# Reshaping a nanobody against Bacillus subtilis YddQ

A glutamine on a strand of the target lay at the heart of this binding site, touched by all three CDR loops of the starting nanobody. The target was YddQ, an uncharacterized isochorismatase family protein from Bacillus subtilis.

Target sequence: MTTALLVIDIQNDYFPNGKMALTNPEKAAQNAAKLLSHFRNTGAPVFHVQHITEGNIAHFFHPNTEGVEIHESVRPLEKETVIVKHMPNSFFNTDLNGKLQEEGVKELVVCGMMSHMCIDATVRSAVEHGYVCQVVEDACATTTLQIEDKIVPAEHVHYAFMAALNGVYATVKTTEAFLK

Starting nanobody: DVQLVESGGGLVQPGGSLRLSCAASGFIRSIAAMGWFRQAPGKEREFIGAIIRVNGNTYYAVSEKGRFTISRDNSKNTLYLQMNSLRPEDTAVYYCAASRSNGGHYWGEESVDYWGQGTLVTVSS

Structure prediction before any mutation:
Amino acid sequence: MTTALLVIDIQNDYFPNGKMALTNPEKAAQNAAKLLSHFRNTGAPVFHVQHITEGNIAHFFHPNTEGVEIHESVRPLEKETVIVKHMPNSFFNTDLNGKLQEEGVKELVVCGMMSHMCIDATVRSAVEHGYVCQVVEDACATTTLQIEDKIVPAEHVHYAFMAALNGVYATVKTTEAFLK
Amino acid sequence: DVQLVESGGGLVQPGGSLRLSCAASGFIRSIAAMGWFRQAPGKEREFIGAIIRVNGNTYYAVSEKGRFTISRDNSKNTLYLQMNSLRPEDTAVYYCAASRSNGGHYWGEESVDYWGQGTLVTVSS
């Protein structure tokens, strides 16, 4: 069974001084870098996903900005595949599934940003495409959300979505547990 | 229910500056994001920028190019738009807007829950 790493949207706008800074994005990025080094060292496939905003749908990850670039901690190697997407689901209107099939991938190890948005959408879609998924939760990050007068702190958002994915859609692990 | 009242519009010469204010009142705890739109004569209303309540992140329309700054005074529940280097094409009615949710990244008219009445800015030589 071929297992690939999927590194989703670890991009500069999610970091301090970016247009959509998250809660503790640096810690998640450092854990993602550990996963990336592990996959490179074992020769396993790595896929990077870069979100690029079209038009005025969102006001971060715009083309030709520092904000859209993949963060240095997980910078792709020239030979590594980078999938560009414009919606949360990394499979939607992209060639991600085709590229995974070309490599014979059957299992995905998923990390990146945001836990409640692109990670959630991509994992659910991956399962529908027949992939077995692991999510490395401490290599994911998100932000505090609000609807009406209800505020959900980033930590609660994160673990609510991790708990919802665990079991039916994915096996949720820490970086340490995965690398053991 | 939330009420938004803009002020600070007026006549300004090209190259000048103007600061708009938007006072929010009513059930302001429900406001998750506030922002500015404008509508030039004969044009559709367009997004300028917004600020997210819970994390203070600001973001601007790509076309804005750094002449405008959004800020908020939480103690007064007031949103500001500082406009510098004004041009005749900036002539428009400027609207304060608010949303009850920060879960979306898009700020079009369909994402707005509350609108102000607008304040006219005229940039004329």

All structures here were computed models, and the binding outcomes were predictions drawn from them rather than measurements. Residues were numbered sequentially along each chain, not by an antibody scheme.

The starting binder made main-chain hydrogen bonds to that glutamine, target Gln146, and to nearby Glu148. Its CDR3 also reached a hydrophobic patch formed by target Met20, Phe60 and Met117, while CDR2 and the framework met the target loop carrying His59. Each design was built on the best sequence so far, the parent sequence, and compared with it.

## Ser30Tyr, Arg100His and Ser101Gln

The variant carrying Ser30Tyr, Arg100His and Ser101Gln showed a large loss of predicted affinity. In the parent sequence, Ser30 of CDR1 rested against target Glu148, and Ser101 of CDR3 against target Ile147. Binder Arg100 held Glu148 through packing, a salt bridge and a main-chain hydrogen bond.

The variant could not be placed reliably on the target. Larger side chains may have crowded the serine positions, and a mostly neutral histidine would not replace the arginine's charge, but these effects could not be separated. The parent sequence was kept.

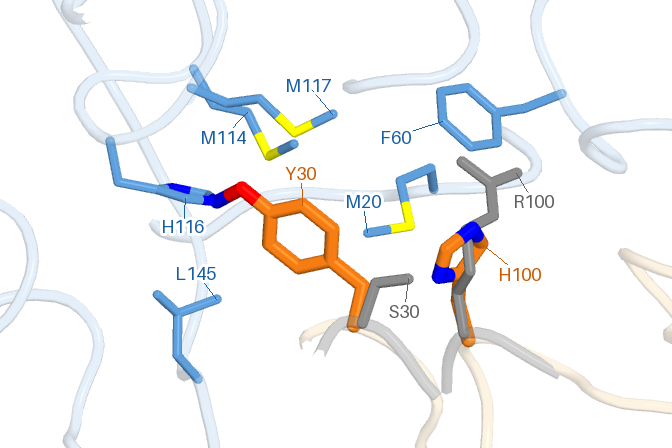
Ser30Tyr and Arg100His, with old side chains in gray, new ones in orange, and target residues including Met20, Phe60 and Met117 in blue. Here and below, any dashes link polar atoms that lie close in one sampled model; the description keeps to bonds found in a majority of the models.

## Ile28Thr, Ser99Ala and Asn102Ser

Together, Ile28Thr, Ser99Ala and Asn102Ser were expected to leave binding about as it was. Binder positions 28 and 99 had no persistent target contact before or after. Asn102 of CDR3 had hydrogen-bonded to the backbone of target Thr144 and Gln146 and leaned on Leu145; the shorter serine kept only the bonds to Gln146, including the one between main chains.

Elsewhere, binder Arg29 lost its salt bridge to target Asp149, while binder His105 reached target Tyr14 and His51, and binder Tyr106 met target Thr53. Gains and losses may have balanced, and none of the substitutions was carried forward.

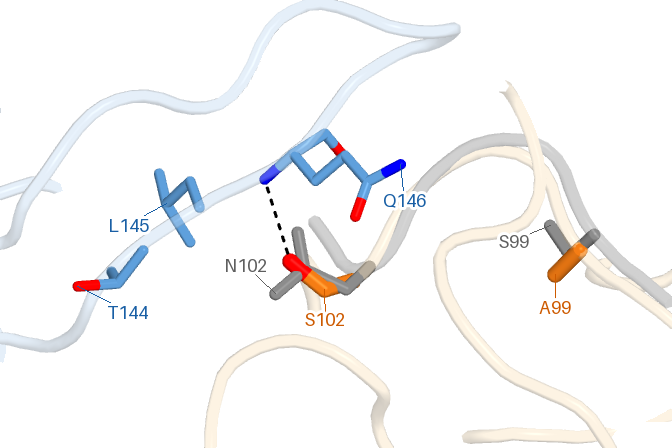
Asn102Ser and Ser99Ala, shown with target Thr144, Leu145 and Gln146.

## Ala32Gly, Val54Ser and Arg100Ala

The Ala32Gly, Val54Ser and Arg100Ala variant was predicted to associate with the target far less readily than the parent sequence. Ala32 of CDR1 had touched target Gln146, and Val54 of CDR2 had nestled among target Thr144, Gln146 and Ile151.

No dependable complex emerged. The substitutions removed nonpolar surface at both positions, along with the charge that paired with target Glu148, which plausibly loosened the hold on this whole segment. The design was dropped.

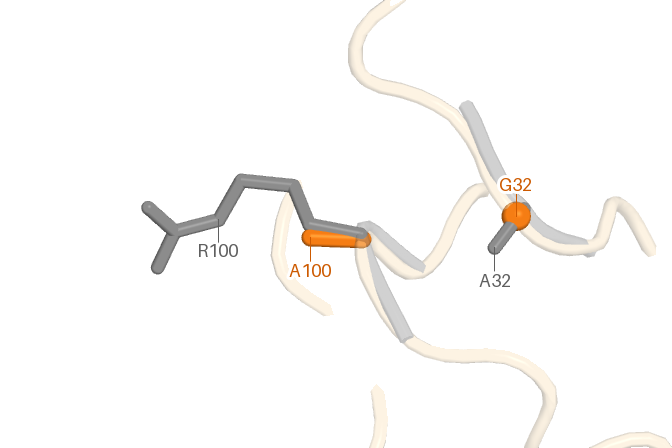
The binder substitutions Arg100Ala and Ala32Gly in close-up.

## His105Met

Predicted affinity after His105Met turned out essentially unchanged. This CDR3 histidine had lain against target Met20, Phe60 and Met117, whereas methionine retained only Met117. Binder Val62 gained a contact with target Thr65, and target His59 exchanged its packing with binder Tyr59 for a hydrogen bond to the backbone of binder Gly108.

A flexible, nonpolar side chain thus seemed acceptable in the hydrophobic patch, though it offered no advantage. Histidine stayed.

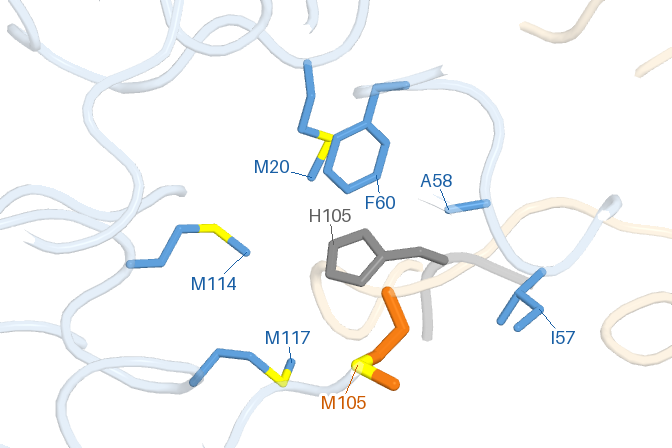
His105Met among target residues including Met20, Phe60 and Met117.

## His105Phe

The His105Phe variant showed a large loss of predicted affinity. With no trustworthy placement of the binder, nothing showed what became of the contacts with target Met20, Phe60 and Met117.

Phenylalanine would ordinarily suit such neighbours, and methionine had been tolerated, so the contacts did not explain the result. A hydrophobic ring was evidently not sufficient in this sequence, and the substitution was discarded.

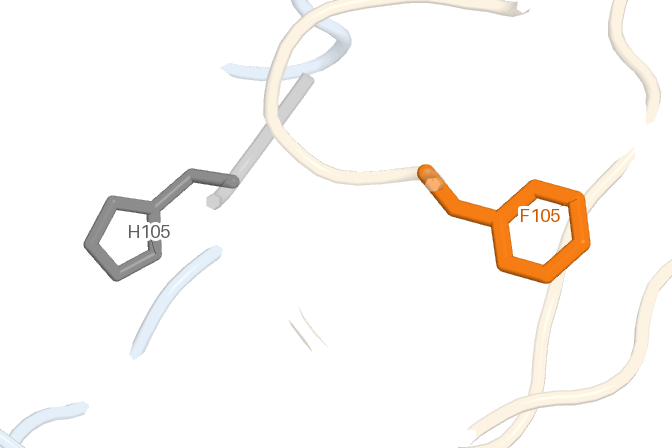
The binder substitution His105Phe in close-up.

## Ala32Gly, Arg100Ala and His105Trp

The combination of Ala32Gly, Arg100Ala and His105Trp was expected to weaken binding greatly. It removed the methyl group beside target Gln146 and the charge facing target Glu148, while enlarging the ring that had touched target Phe60 and Met117.

The modelled complex was too uncertain to supply new contacts. Ala32Gly and Arg100Ala had already appeared together in a poorly ranked design, so this one said little about the tryptophan itself. The parent sequence remained in place.

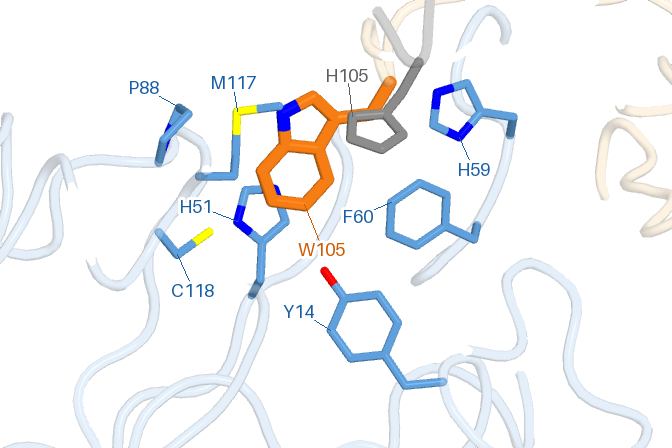
His105Trp with target residues including His51, Phe60, Pro88 and Cys118.

## Arg29Ser, Arg53Thr and Asn102Trp

The Arg29Ser, Arg53Thr and Asn102Trp variant was predicted to associate more readily than the parent sequence. At binder position 102, tryptophan gave up the asparagine's side-chain hydrogen bonds and its contact with target Leu145. It kept the main-chain bond to target Gln146 and reached across to target Met20. Next door, the backbone of binder Gly103 gained a hydrogen bond to target His116.

In CDR1, Ser29 only grazed the target, without the arginine's salt bridge to target Asp149 or its backbone bond to Gln146. Position 53 in CDR2 merely brushed target Gln146 either way. The new CDR3 contacts seemed the likeliest source of the gain, although no design isolated them. All three substitutions entered the parent sequence.

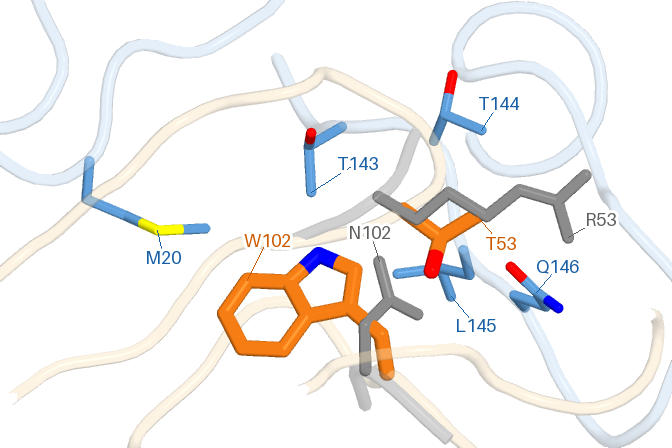
Asn102Trp and Arg53Thr, shown with target Met20 and the stretch from Thr143 to Gln146.

## His105Trp

Predicted affinity after His105Trp alone turned out higher. In the new parent sequence, His105 touched only target Met117. The indole kept that contact and extended to target His51, Phe60, Pro88 and the helical Cys118, suggesting that it filled a largely hydrophobic pocket that histidine had left partly empty.

Hydrophobicity alone could not account for this, given the results with methionine and phenylalanine. The indole's particular shape may have mattered, as may the neighbouring Trp102, which those designs lacked. Here the gain belonged to a single substitution, and Trp105 was carried forward.

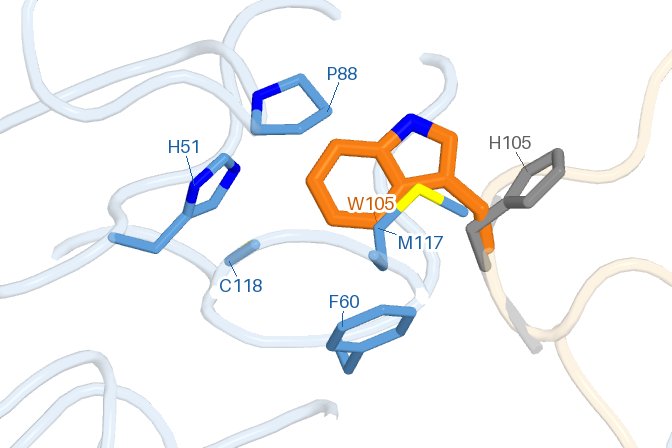
His105Trp with target His51, Phe60, Pro88, Met117 and Cys118.

## Ile28Thr, Thr58Ile and Ser111Asp

The variant with Ile28Thr, Thr58Ile and Ser111Asp showed a loss of predicted affinity. These positions, in CDR1, CDR2 and CDR3 respectively, made no lasting contact with the target in either sequence.

The changes appeared elsewhere. Binder Val54 lost target Thr144 and Ile151, and binder Ser30 lost target Glu148. In exchange, binder Ser29 and Ser101 picked up contacts with Glu148, and binder Asn57 bonded to the backbone of target Lys19. An indirect shift of the loops may have cost more in packing than it returned. The design was set aside.

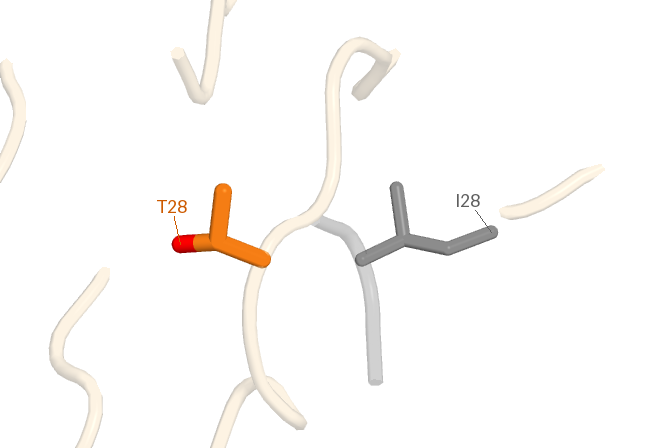
The binder substitution Ile28Thr in close-up.

## Arg100Tyr

Arg100Tyr was expected to leave binding much the same. Tyrosine lost the salt bridge to target Glu148 but preserved the packing and main-chain hydrogen bond, and it also lay against target Ile147. Among the changes farther away, binder Trp102 reached target Thr143 and binder Val62 lost target His62.

The positive charge therefore looked dispensable, at least when another large side chain covered the same surface and the backbone pairing survived. Arginine was retained.

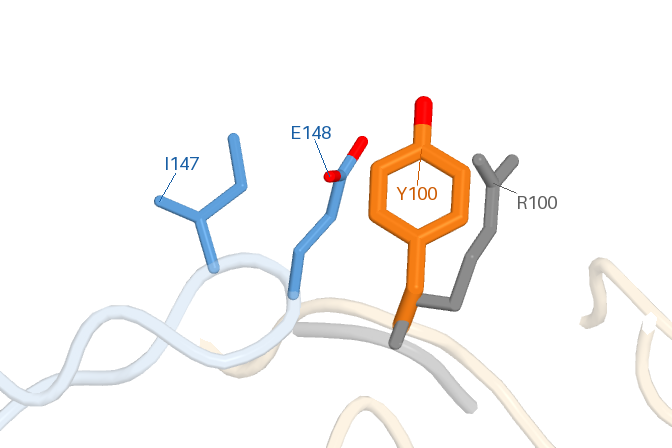
Arg100Tyr beside target Ile147 and Glu148.

## Thr58Ile, Ser99Ile and Ser111Asp

The Thr58Ile, Ser99Ile and Ser111Asp variant was predicted to associate slightly more readily than the parent sequence. None of these residues engaged the target consistently before or after, but binder Trp102 gained packing against target Thr143, and binder Tyr106 against target Phe60.

Thr58Ile and Ser111Asp had fared worse alongside Ile28Thr, so the difference lay in keeping Ile28, adding Ile99, or both. A branched residue at 99 might have steadied CDR3, though the contacts did not establish that. This design became the parent sequence.

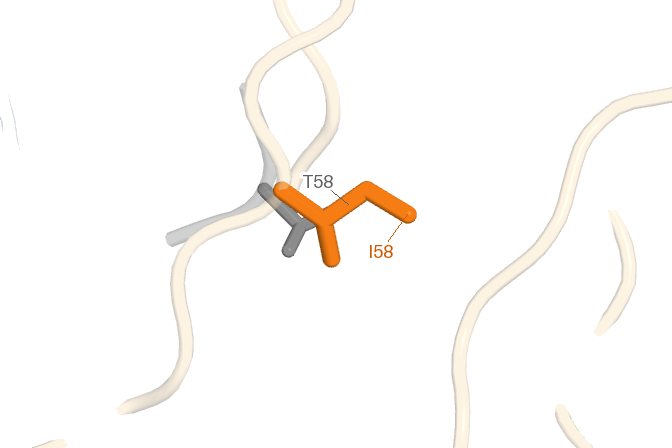
The binder substitution Thr58Ile in close-up.

## Ala32Gly, Val54Ile and Trp102Asn

Predicted affinity after Ala32Gly, Val54Ile and Trp102Asn turned out far lower. In the parent sequence, Ala32 and Val54 both lay against target Gln146, while Trp102 spanned target Met20 and Thr143.

The variant had no well-defined binding geometry. Losing the indole, losing the alanine's methyl group or forcing a larger residue against the strand could each have contributed. None of the substitutions was kept.

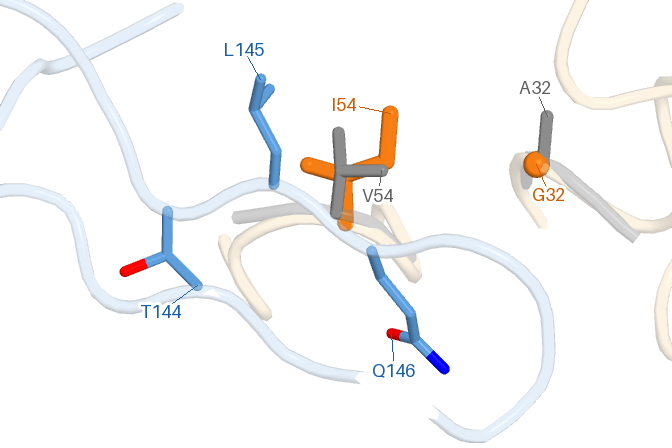
Val54Ile and Ala32Gly, shown with target Thr144, Leu145 and Gln146.

## Ser29Arg, Trp102Asn and Trp105His

The Ser29Arg, Trp102Asn and Trp105His variant, which restored three starting residues, showed a large loss of predicted affinity. By now the backbone of binder Ser29 bonded to target Gln146, as the original arginine's had. The tryptophans covered target Met20 and Thr143 and the pocket around Phe60 and Met117.

The new contacts could not be assigned with confidence. Loss of both indoles was the simplest explanation, consistent with the earlier gain from His105Trp alone. The parent sequence stood.

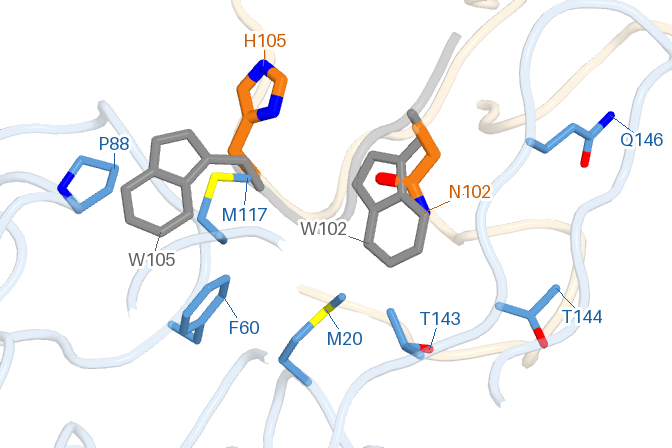
Trp105His and Trp102Asn with target residues including Met20, Phe60, Met117 and Gln146.

## Ala32Ser, Val54Leu and Gly104Thr

Ala32Ser, Val54Leu and Gly104Thr were together expected to weaken binding severely. The first two enlarged the binder residues that fitted against target Gln146. Gly104 of CDR3 had skimmed target Met20, Phe60, His116 and their neighbours, where a branched threonine might have clashed or restricted the loop's turn.

Crowding remained an inference, since the binder did not settle into a credible position. The design was not taken further.

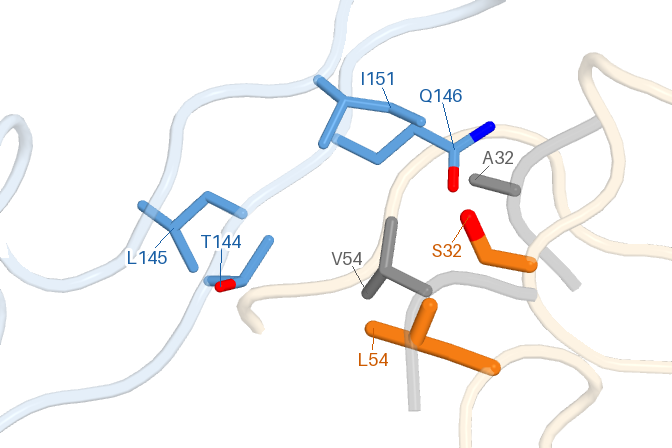
Val54Leu and Ala32Ser with target Thr144, Leu145, Gln146 and Ile151.

## Ser29His, Arg100Lys and Gly103Arg

The Ser29His, Arg100Lys and Gly103Arg variant was predicted to associate less readily than the parent sequence. Binder His29 kept the backbone bond to target Gln146, and binder Lys100 reproduced the arginine's interactions with target Glu148. Binder Arg103 retained the backbone bond to target His116 and added packing against target Met117.

Only the contact between binder Phe27 and target Asp149 disappeared, so the contacts explained little. Replacing a glycine may have strained CDR3. The parent sequence was kept.

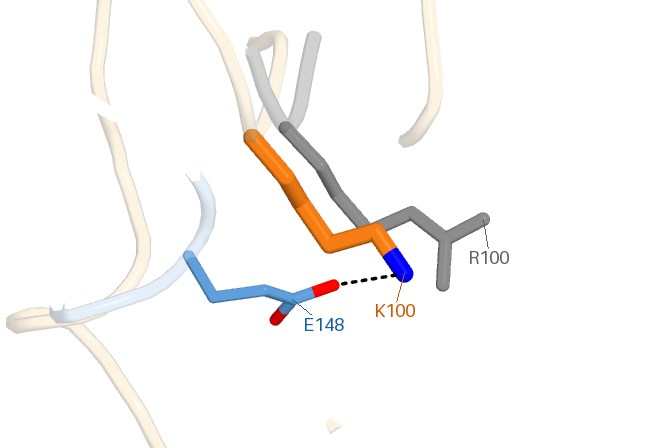
Arg100Lys beside target Glu148.

## The resulting nanobody and what YddQ asked of it

The best design carried Arg29Ser, Arg53Thr, Thr58Ile, Ser99Ile, Asn102Trp, His105Trp and Ser111Asp. It was predicted to bind far better than the starting nanobody, with moderate confidence in the modelled interface.

Final sequence: DVQLVESGGGLVQPGGSLRLSCAASGFISSIAAMGWFRQAPGKEREFIGAIITVNGNIYYAVSEKGRFTISRDNSKNTLYLQMNSLRPEDTAVYYCAAIRSWGGWYWGEEDVDYWGQGTLVTVSS

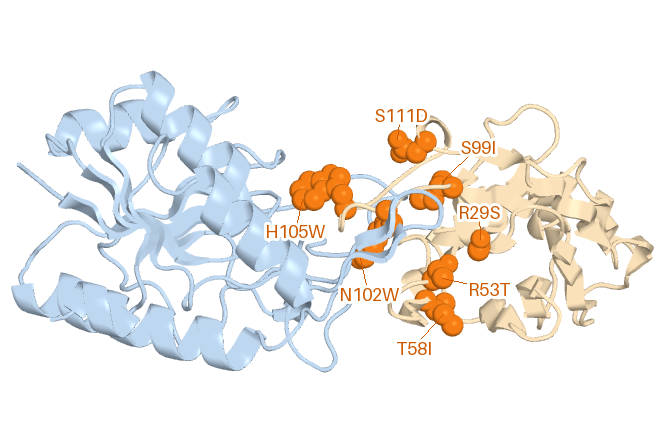
The whole final complex, with the target in pale blue, the binder in pale orange and side chains that differ from the start as orange spheres.

The predictions favored a binder that paired its backbone with the target and filled the adjacent hydrophobic surface. Binder positions 100 and 102 supplied main-chain bonds to target Glu148 and Gln146, while binder Tyr59, Val62, Ser63 and Tyr106 covered the target loop from Thr53 to His62. The clearest side-chain preference was tryptophan at 105, against target His51, Phe60, Met117 and Cys118. Tryptophan at 102, over target Met20 and Thr143, also appeared favorable, although it was never tested alone. Position 100 accepted arginine or tyrosine, suggesting that packing could stand in for charge.

The predictions argued against phenylalanine at 105, at least in the starting sequence, and against removing the tryptophans. They also favored keeping the binder's compact Ala32 and Val54 against the target strand, its small serines at 30 and 101, and its glycines at 103 and 104. Every design that altered one of those small residues fared worse, though always with other substitutions alongside.